# Side-chain replacements in a minibinder against a FAS1-like dehydratase domain

The target was a FAS1-like dehydratase domain-containing protein from Chloroflexota.

Target sequence: MEHMPLQDLDSGHEFPPESLVISESEAAAYAAAVGDRSAQPSERVPSMAVIAAGLSRFIKQLGLADGTVEVVHASQEASFNRPITPGDILQIRATLKSNAERRGSRFATVEMLFVDDAGEAVAEASSLIVVNAS

Starting binder: SPVRVEPGDTIRITLLAPNEIRVELGGRTYRVIQKNGAAPVAYREDGTVEEDPAILRAAFLLPTEPL

Co-folded model of the target and the binder:
Amino acid sequence: MEHMPLQDLDSGHEFPPESLVISESEAAAYAAAVGDRSAQPSERVPSMAVIAAGLSRFIKQLGLADGTVEVVHASQEASFNRPITPGDILQIRATLKSNAERRGSRFATVEMLFVDDAGEAVAEASSLIVVNAS
Amino acid sequence: SPVRVEPGDTIRITLLAPNEIRVELGGRTYRVIQKNGAAPVAYREDGTVEEDPAILRAAFLLPTEPL
């Protein structure tokens, strides 16, 4: 219901904060999907599973999750302060850092800050998404 | 020992082509290339094969497919 299409947002838009909890089964599913057989999802959430889960929330809010347009995850940067255990409660604070249309494609950067329930930053990420005209 | 992204580490992954990803981790740069139907292979900057599975594992920690 709270979908805000990417084309309607200005650069600098701050998303409403989101809560994120990754279960052991979700961590295991991520490890399987990326082929990481060494993962120990009962003890640790794979670091990039956290980023993927957060980005998925904002891709959905941007109206990009229904398959009607071509979306390319063109680059990803991430920094991690400490590991995450399944069941940890995180808050995601995200900003649409930039949103520009060039030659029929839209280039958007989503920045995310992941904060634990003690108020400490756990991870930071920057995702470049390219949306091609359909 | 298993390779994990350590505290203070930054990983940067760039899609260079549908079958090619650049991975920057630990001050080093790798090209991970997956030929059709084959397992991905990581290459060091000098073109030699990086056989440490940790680099392939880092490349696979990013979704290369839509979530």
């Amino acid at each position: 219901m709270e979908h805000m299409p990417l084309q309607d947002l200005d650069s600098g838009h701050e998303f409403p904060p989101e809560s994120l909890v990754i279960s052991e089964s979700e961590a295991a599913a991520y490890a399987a999907a990326v082929g990481d057989r060494s993962a120990q999802p009962s003890e640790r959430v794979p670091s990039m599973a956290v980023i993927a889960a957060g980005l998925s929330r904002f891709i959905k809010q941007l109206g990009l999750a229904d398959g009607t347009v071509e979306v390319v995850h063109a680059s990803q940067e991430a920094s991690f302060n400490r590991p995450i255990t399944p069941g940890d409660i995180l808050q995601i604070r995200a900003t649409l850092k930039s949103n520009a249309e060039r030659r029929g494609s839209r280039f958007a950067t989503v920045e995310m800050l992941f904060v634990d329930d003690a108020g400490e930053a756990v991870a930071e990420a920057s995702s470049l998404i390219v949306v091609n005209a359909s | 020992s298993p390779v994990r992204v350590e505290p203070g580490d930054t990983i940067r992954i760039t899609l260079l082509a549908p079958n090619e990803i650049r991975v920057e981790l630990g001050g080093r740069t790798y090209r991970v290339i997956q030929k059709n139907g084959a397992a991905p292979v990581a290459y060091r900057e000098d073109g030699t094969v990086e056989e440490d599975p940790a680099i392939l594992r880092a490349a696979f920690l990013l979704p290369t497919e839509p979530l």

All structures and outcomes below came from computed predictions of the interface, and no affinity was measured.

## Step 1. G8Q/L61F

G8Q/L61F left predicted affinity essentially unchanged, and neither replacement was kept. In the binder's helix, L61 had rested against target M48, whereas the larger phenylalanine also reached I51, A52, L55, H73 and Q76. Meanwhile, the glutamine at loop position 8 lost glycine's backbone hydrogen bond to target F80. Gain and loss may have cancelled.

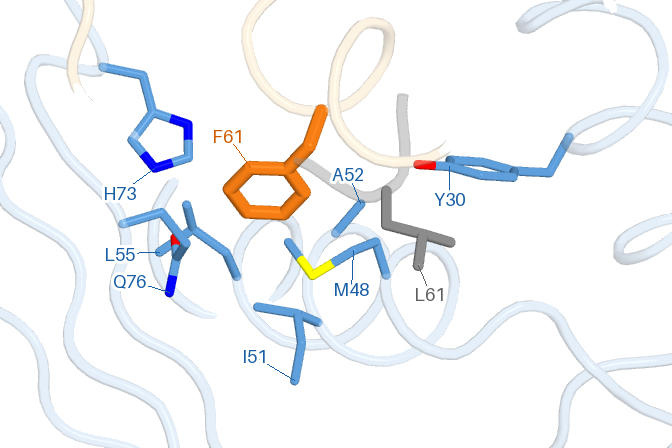
L61F near target M48, I51, A52, L55, H73 and Q76, with the old side chain gray, the new one orange and target residues blue. The close-ups each come from a single predicted structure, whose polar contacts are dashed; a bond that most other predictions lack is treated as absent in the text.

## Step 2. I13M/F60H

I13M/F60H was level by the score and was set aside. Methionine preserved the backbone pairing of the binder's first strand with target Q76 and added packing against that residue. On the helix, histidine touched target V34 as phenylalanine had, so both original contacts survived.

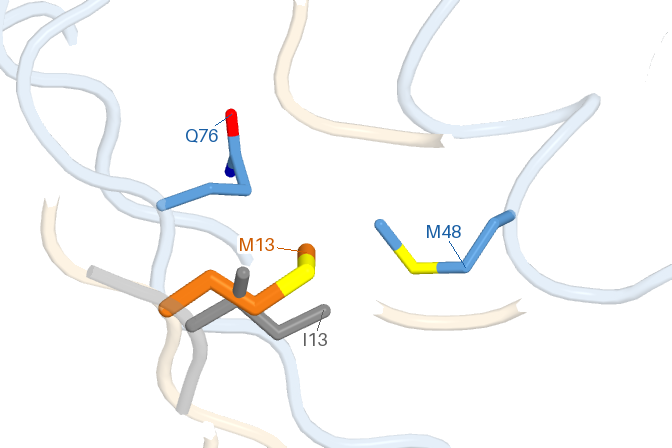
I13M beside target M48 and Q76.

## Step 3. R4E/I11N

With R4E/I11N the modelled interface deteriorated, and the pair was rejected. The binder could no longer be placed reliably. Its loop residue R4 had lain against the like-charged target R44, while strand residue I11 had contacted target M48 and A78 and paired with the A78 backbone. A polar asparagine plausibly suited that nonpolar patch poorly, although the charge reversal may also have contributed.

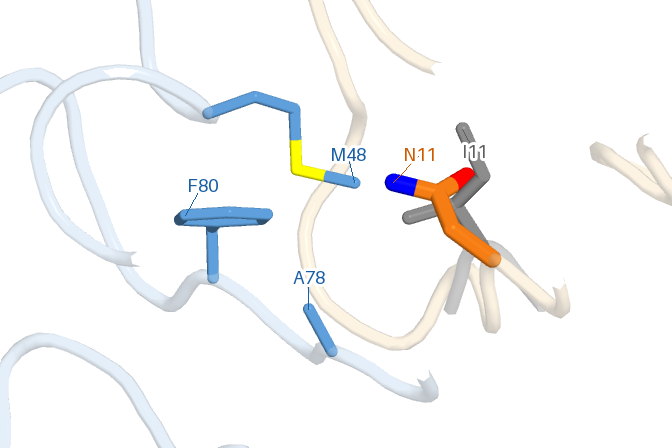
I11N with target M48, A78 and F80.

## Step 4. L61R

L61R made no appreciable difference to predicted affinity and was not retained. The helix position exchanged its hydrophobic contact with target M48 for one with A33, and binder T10 lost contact with target E77.

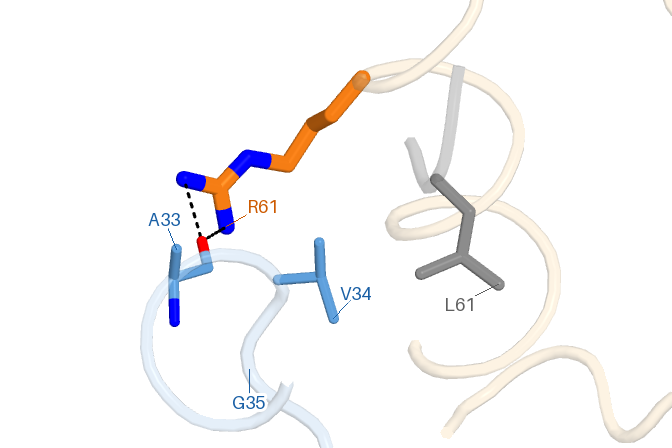
L61R near target A33, V34 and G35.

## Step 5. P63L

Predicted affinity rose sharply with P63L, which entered the working design. Neither residue at this helix position touched the target consistently, but the binder settled differently: its R57 gained a hydrogen bond to the backbone of target G35, and its F60 met target Y30 and A33. Proline lacks a backbone amide hydrogen and constrains helices, so its removal may have helped indirectly, through the helix's shape.

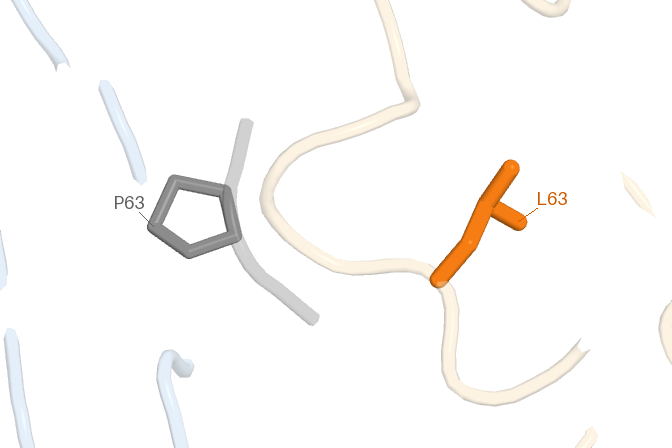
P63L, with no target residue close enough to be drawn.

## Step 6. I13H/L67K

I13H/L67K was markedly inferior by the score and was discarded. Histidine kept the strand's backbone bond to target Q76 but leaned on M48 instead of Q76. At the binder's C terminus, lysine gave up leucine's contact with target V34. The binder moved, and its F60 left target A33. Losing a hydrophobic terminal anchor or putting a polar ring beside M48 could each have been responsible.

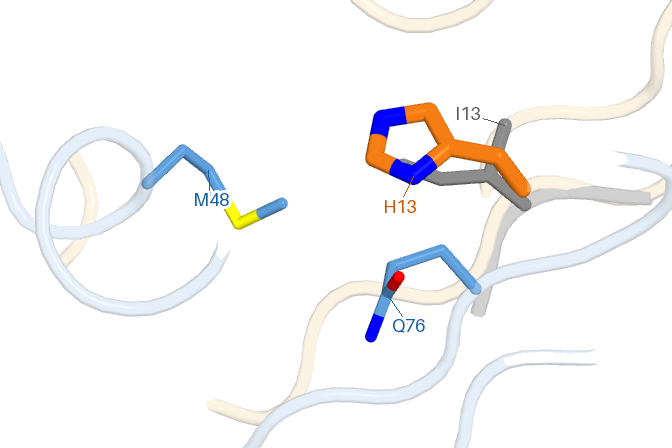
I13H beside target M48 and Q76.

## Step 7. L67F

Predicted affinity fell with L67F, so the working design kept its leucine. The terminal side chain moved from target V34 to L55 and I59, and binder P7 gained contact with target N81. An aromatic ring is chemically suited to those aliphatic residues, and the contacts alone did not explain the decline.

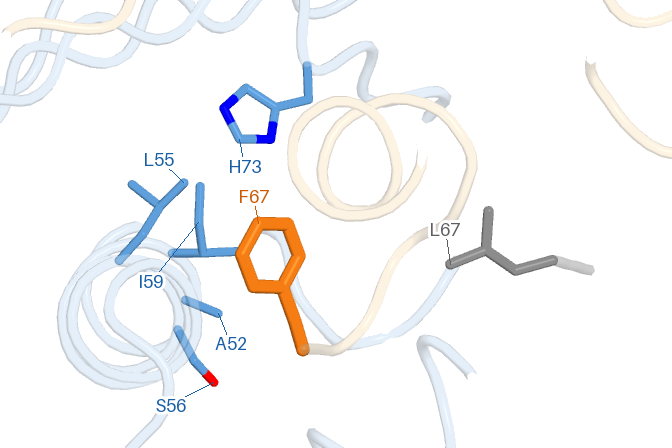
L67F near target A52, L55, I59 and H73.

## Step 8. E51P

The modelled interface held steady with E51P, which was not adopted. This binder loop position made no persistent target contact as either residue, consistent with its tolerating a lost charge and a stiffer backbone.

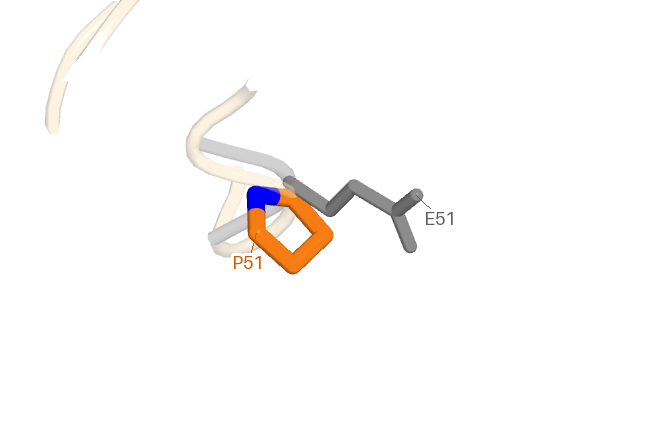
E51P, with no target residue within drawing range.

## Step 9. L61R/L67F

L61R/L67F was superior by the score, and both replacements joined the working design. Binder position 61 left target A52 and H73, giving up a hydrogen bond to H73, and as arginine lay along Y30 and V34. Position 67 left target V34, and its ring settled among L55, I59, V71, H73 and I129, a largely hydrophobic pocket.

The binder was repositioned, bringing its A54, I55 and A58 against target D36, M48 and V34, respectively. Binder D9 lost its backbone bond to target F80, and binder R57 parted from target G35 and D36. Since L67F alone had been inferior on the same background, R61 probably favored an arrangement that seated the ring more fully.

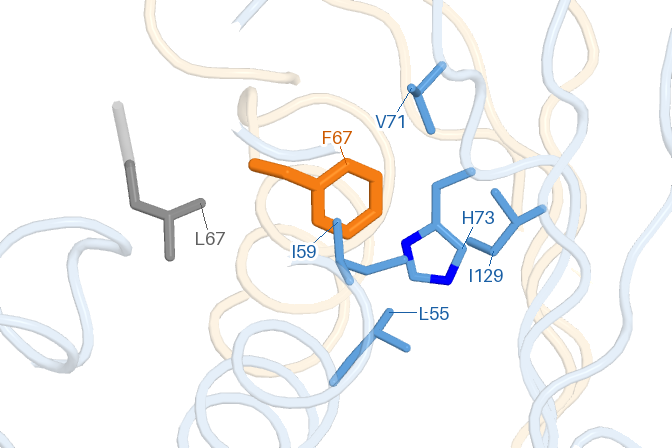
L67F among target L55, I59, V71, H73 and I129.

## Step 10. I11L/T14H

I11L/T14H produced a comparable modelled interface and was not carried forward. Leucine maintained the strand's backbone bond to target A78 while shifting its packing from A78 to M48, as might be expected of a similar hydrophobic side chain. Its strand neighbor at position 14 only grazed target A74 and S75 in either form.

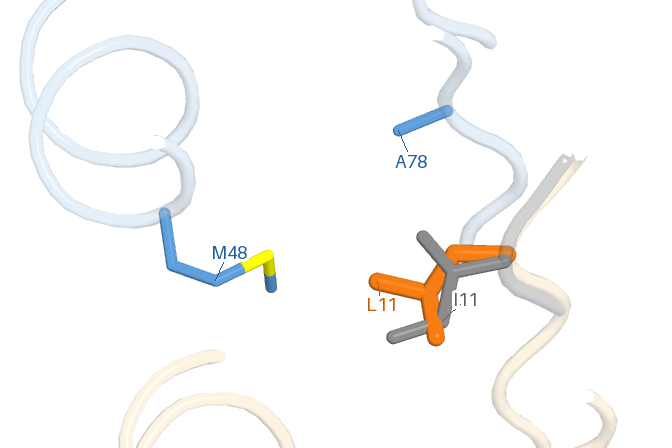
I11L beside target M48 and A78.

## Step 11. G26A/I55D

The modelled interface improved with G26A/I55D, and both were incorporated into the working design. Binder loop position 26 remained without a lasting target contact. In the helix, aspartate surrendered isoleucine's contact with target M48 and sat near the like-charged D36, normally an unfavorable exchange, and binder A54 also left D36.

However, binder R4 gained a salt bridge to target D36 and a hydrogen bond to S38, while the backbone of binder V5 bonded to target R44. These polar links may have outweighed the losses, but neither replacement could be credited individually.

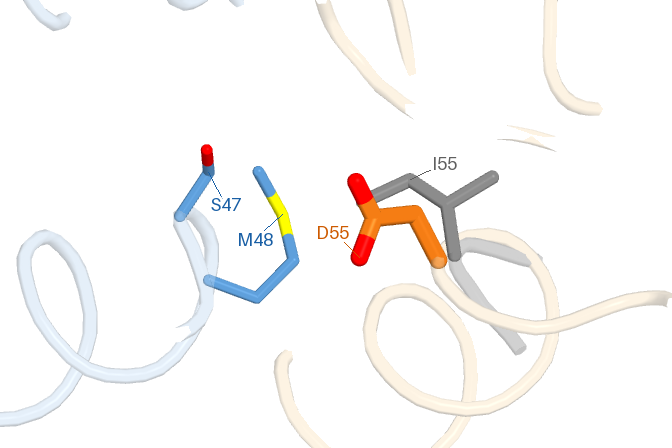
I55D near target S47 and M48.

## Step 12. E6L/E65M

Predicted affinity stayed about the same with E6L/E65M, and the working design was unaltered. In the binder's N-terminal loop, leucine forfeited the salt bridge to target R44 and only brushed F80. In the C-terminal loop, methionine lost a marginal contact with target A52. The salt bridge therefore appeared dispensable.

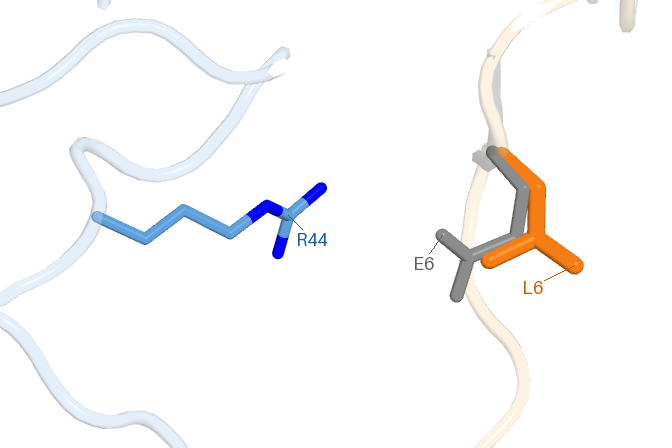
E6L near target R44.

## Step 13. A58S/L62F

A58S/L62F was equivalent by the score and was dropped. On the binder's helix, serine retained the backbone hydrogen bond to target Y30 and the M48 contact, trading packing at V34 for Y30. Phenylalanine kept leucine's contacts with target I51, A52, H73 and Q76 and added M48 and L55. Binder I11 and R61 lost target M48 and A33, respectively, so packing seemed mainly to be redistributed.

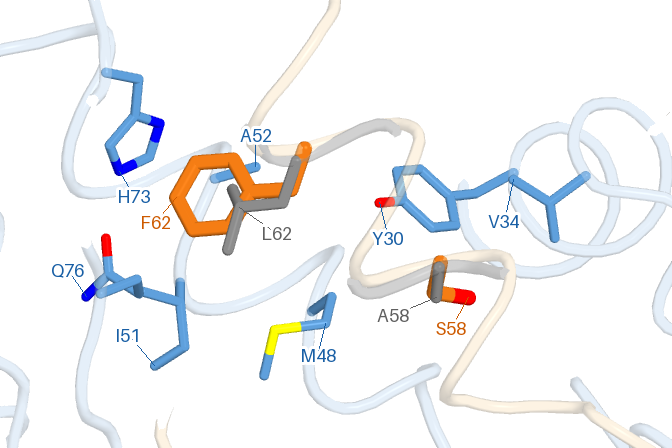
A58S and L62F with target Y30, V34, M48, I51, A52, H73 and Q76.

## Step 14. I13A/E65K

I13A/E65K neither raised nor lowered predicted affinity appreciably and was not kept. Alanine lost the packing against target Q76 but preserved the backbone bond, suggesting that strand pairing mattered more here than side-chain bulk. Lysine at binder position 65 lost only a faint contact with target A52.

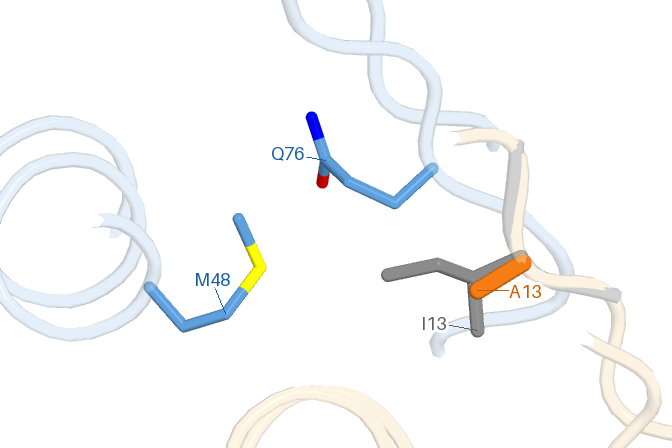
I13A beside target M48 and Q76.

## Step 15. R4K

R4K matched the working design by the score and did not displace it. Lysine conserved the loop's salt bridge to target D36 but not the hydrogen bond to S38, which binder P2 now touched. A positive charge seemed sufficient here.

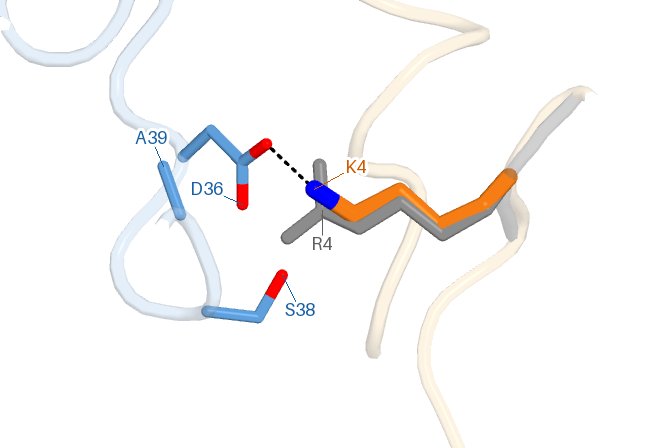
R4K near target D36, S38 and A39.

## Step 16. Q34R

Q34R had no evident effect on the modelled interface and was omitted. Neither side chain at this binder loop position engaged the target steadily, so the added charge apparently found no partner.

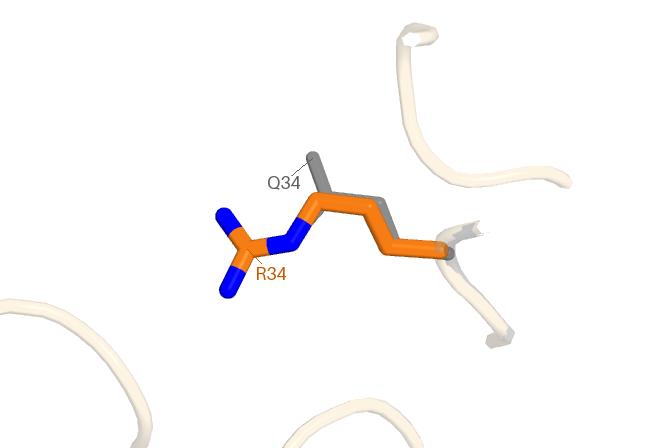
Q34R, with no target residue near enough to show.

## Step 17. E6D/G8S

Predicted affinity was little changed by E6D/G8S, and neither was retained. The shorter aspartate did not sustain the salt bridge to target R44, serine lost glycine's backbone bond to target F80, and binder P7 left target R82. As in steps 1 and 12, this stretch of the binder's loop tolerated lost contacts.

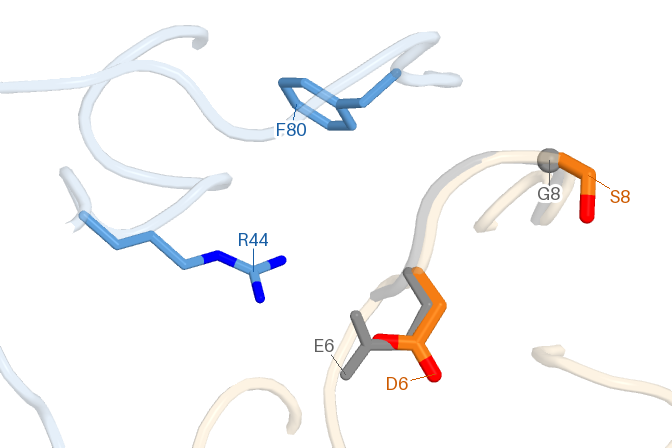
E6D and G8S near target R44 and F80.

## Final design and target preferences

The best design carried G26A/I55D/L61R/P63L/L67F. It was far superior to the start by the score, with a confidently predicted interface.

Final binder: SPVRVEPGDTIRITLLAPNEIRVELAGRTYRVIQKNGAAPVAYREDGTVEEDPADLRAAFRLLTEPF

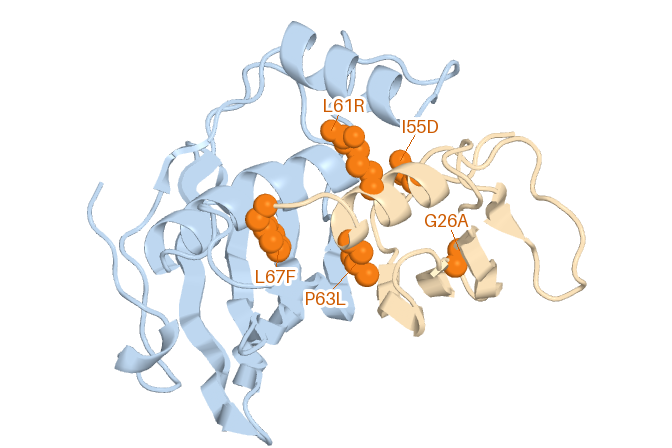
The final complex, with the target pale blue, the binder pale orange and side chains differing from the start as orange spheres.

The predictions favored a binder strand paired through I11, I13 and L15 with the backbone of target A78, Q76 and A74. Position 11 suited an aliphatic side chain near target M48, while position 13 accepted isoleucine, methionine or alanine. Nearby, binder R12 formed a salt bridge with target E77, and either arginine or lysine at binder position 4 complemented target D36.

On the binder's helix, the predictions favored a small residue at 58 and arginine at 61 against target Y30 and V34, a hydrophobic residue at 62 against target I51, A52 and H73, and leucine rather than proline at 63. Phenylalanine at 67 occupied the pocket around target L55, I59, V71 and I129, but was favored only together with R61.

The combinations to avoid were R4E/I11N and I13H/L67K, both of which put polar side chains in place of hydrophobic interface residues. Additional bulk at 62 and changes at loop positions 34, 51 and 65 brought no predicted benefit in the variants tried.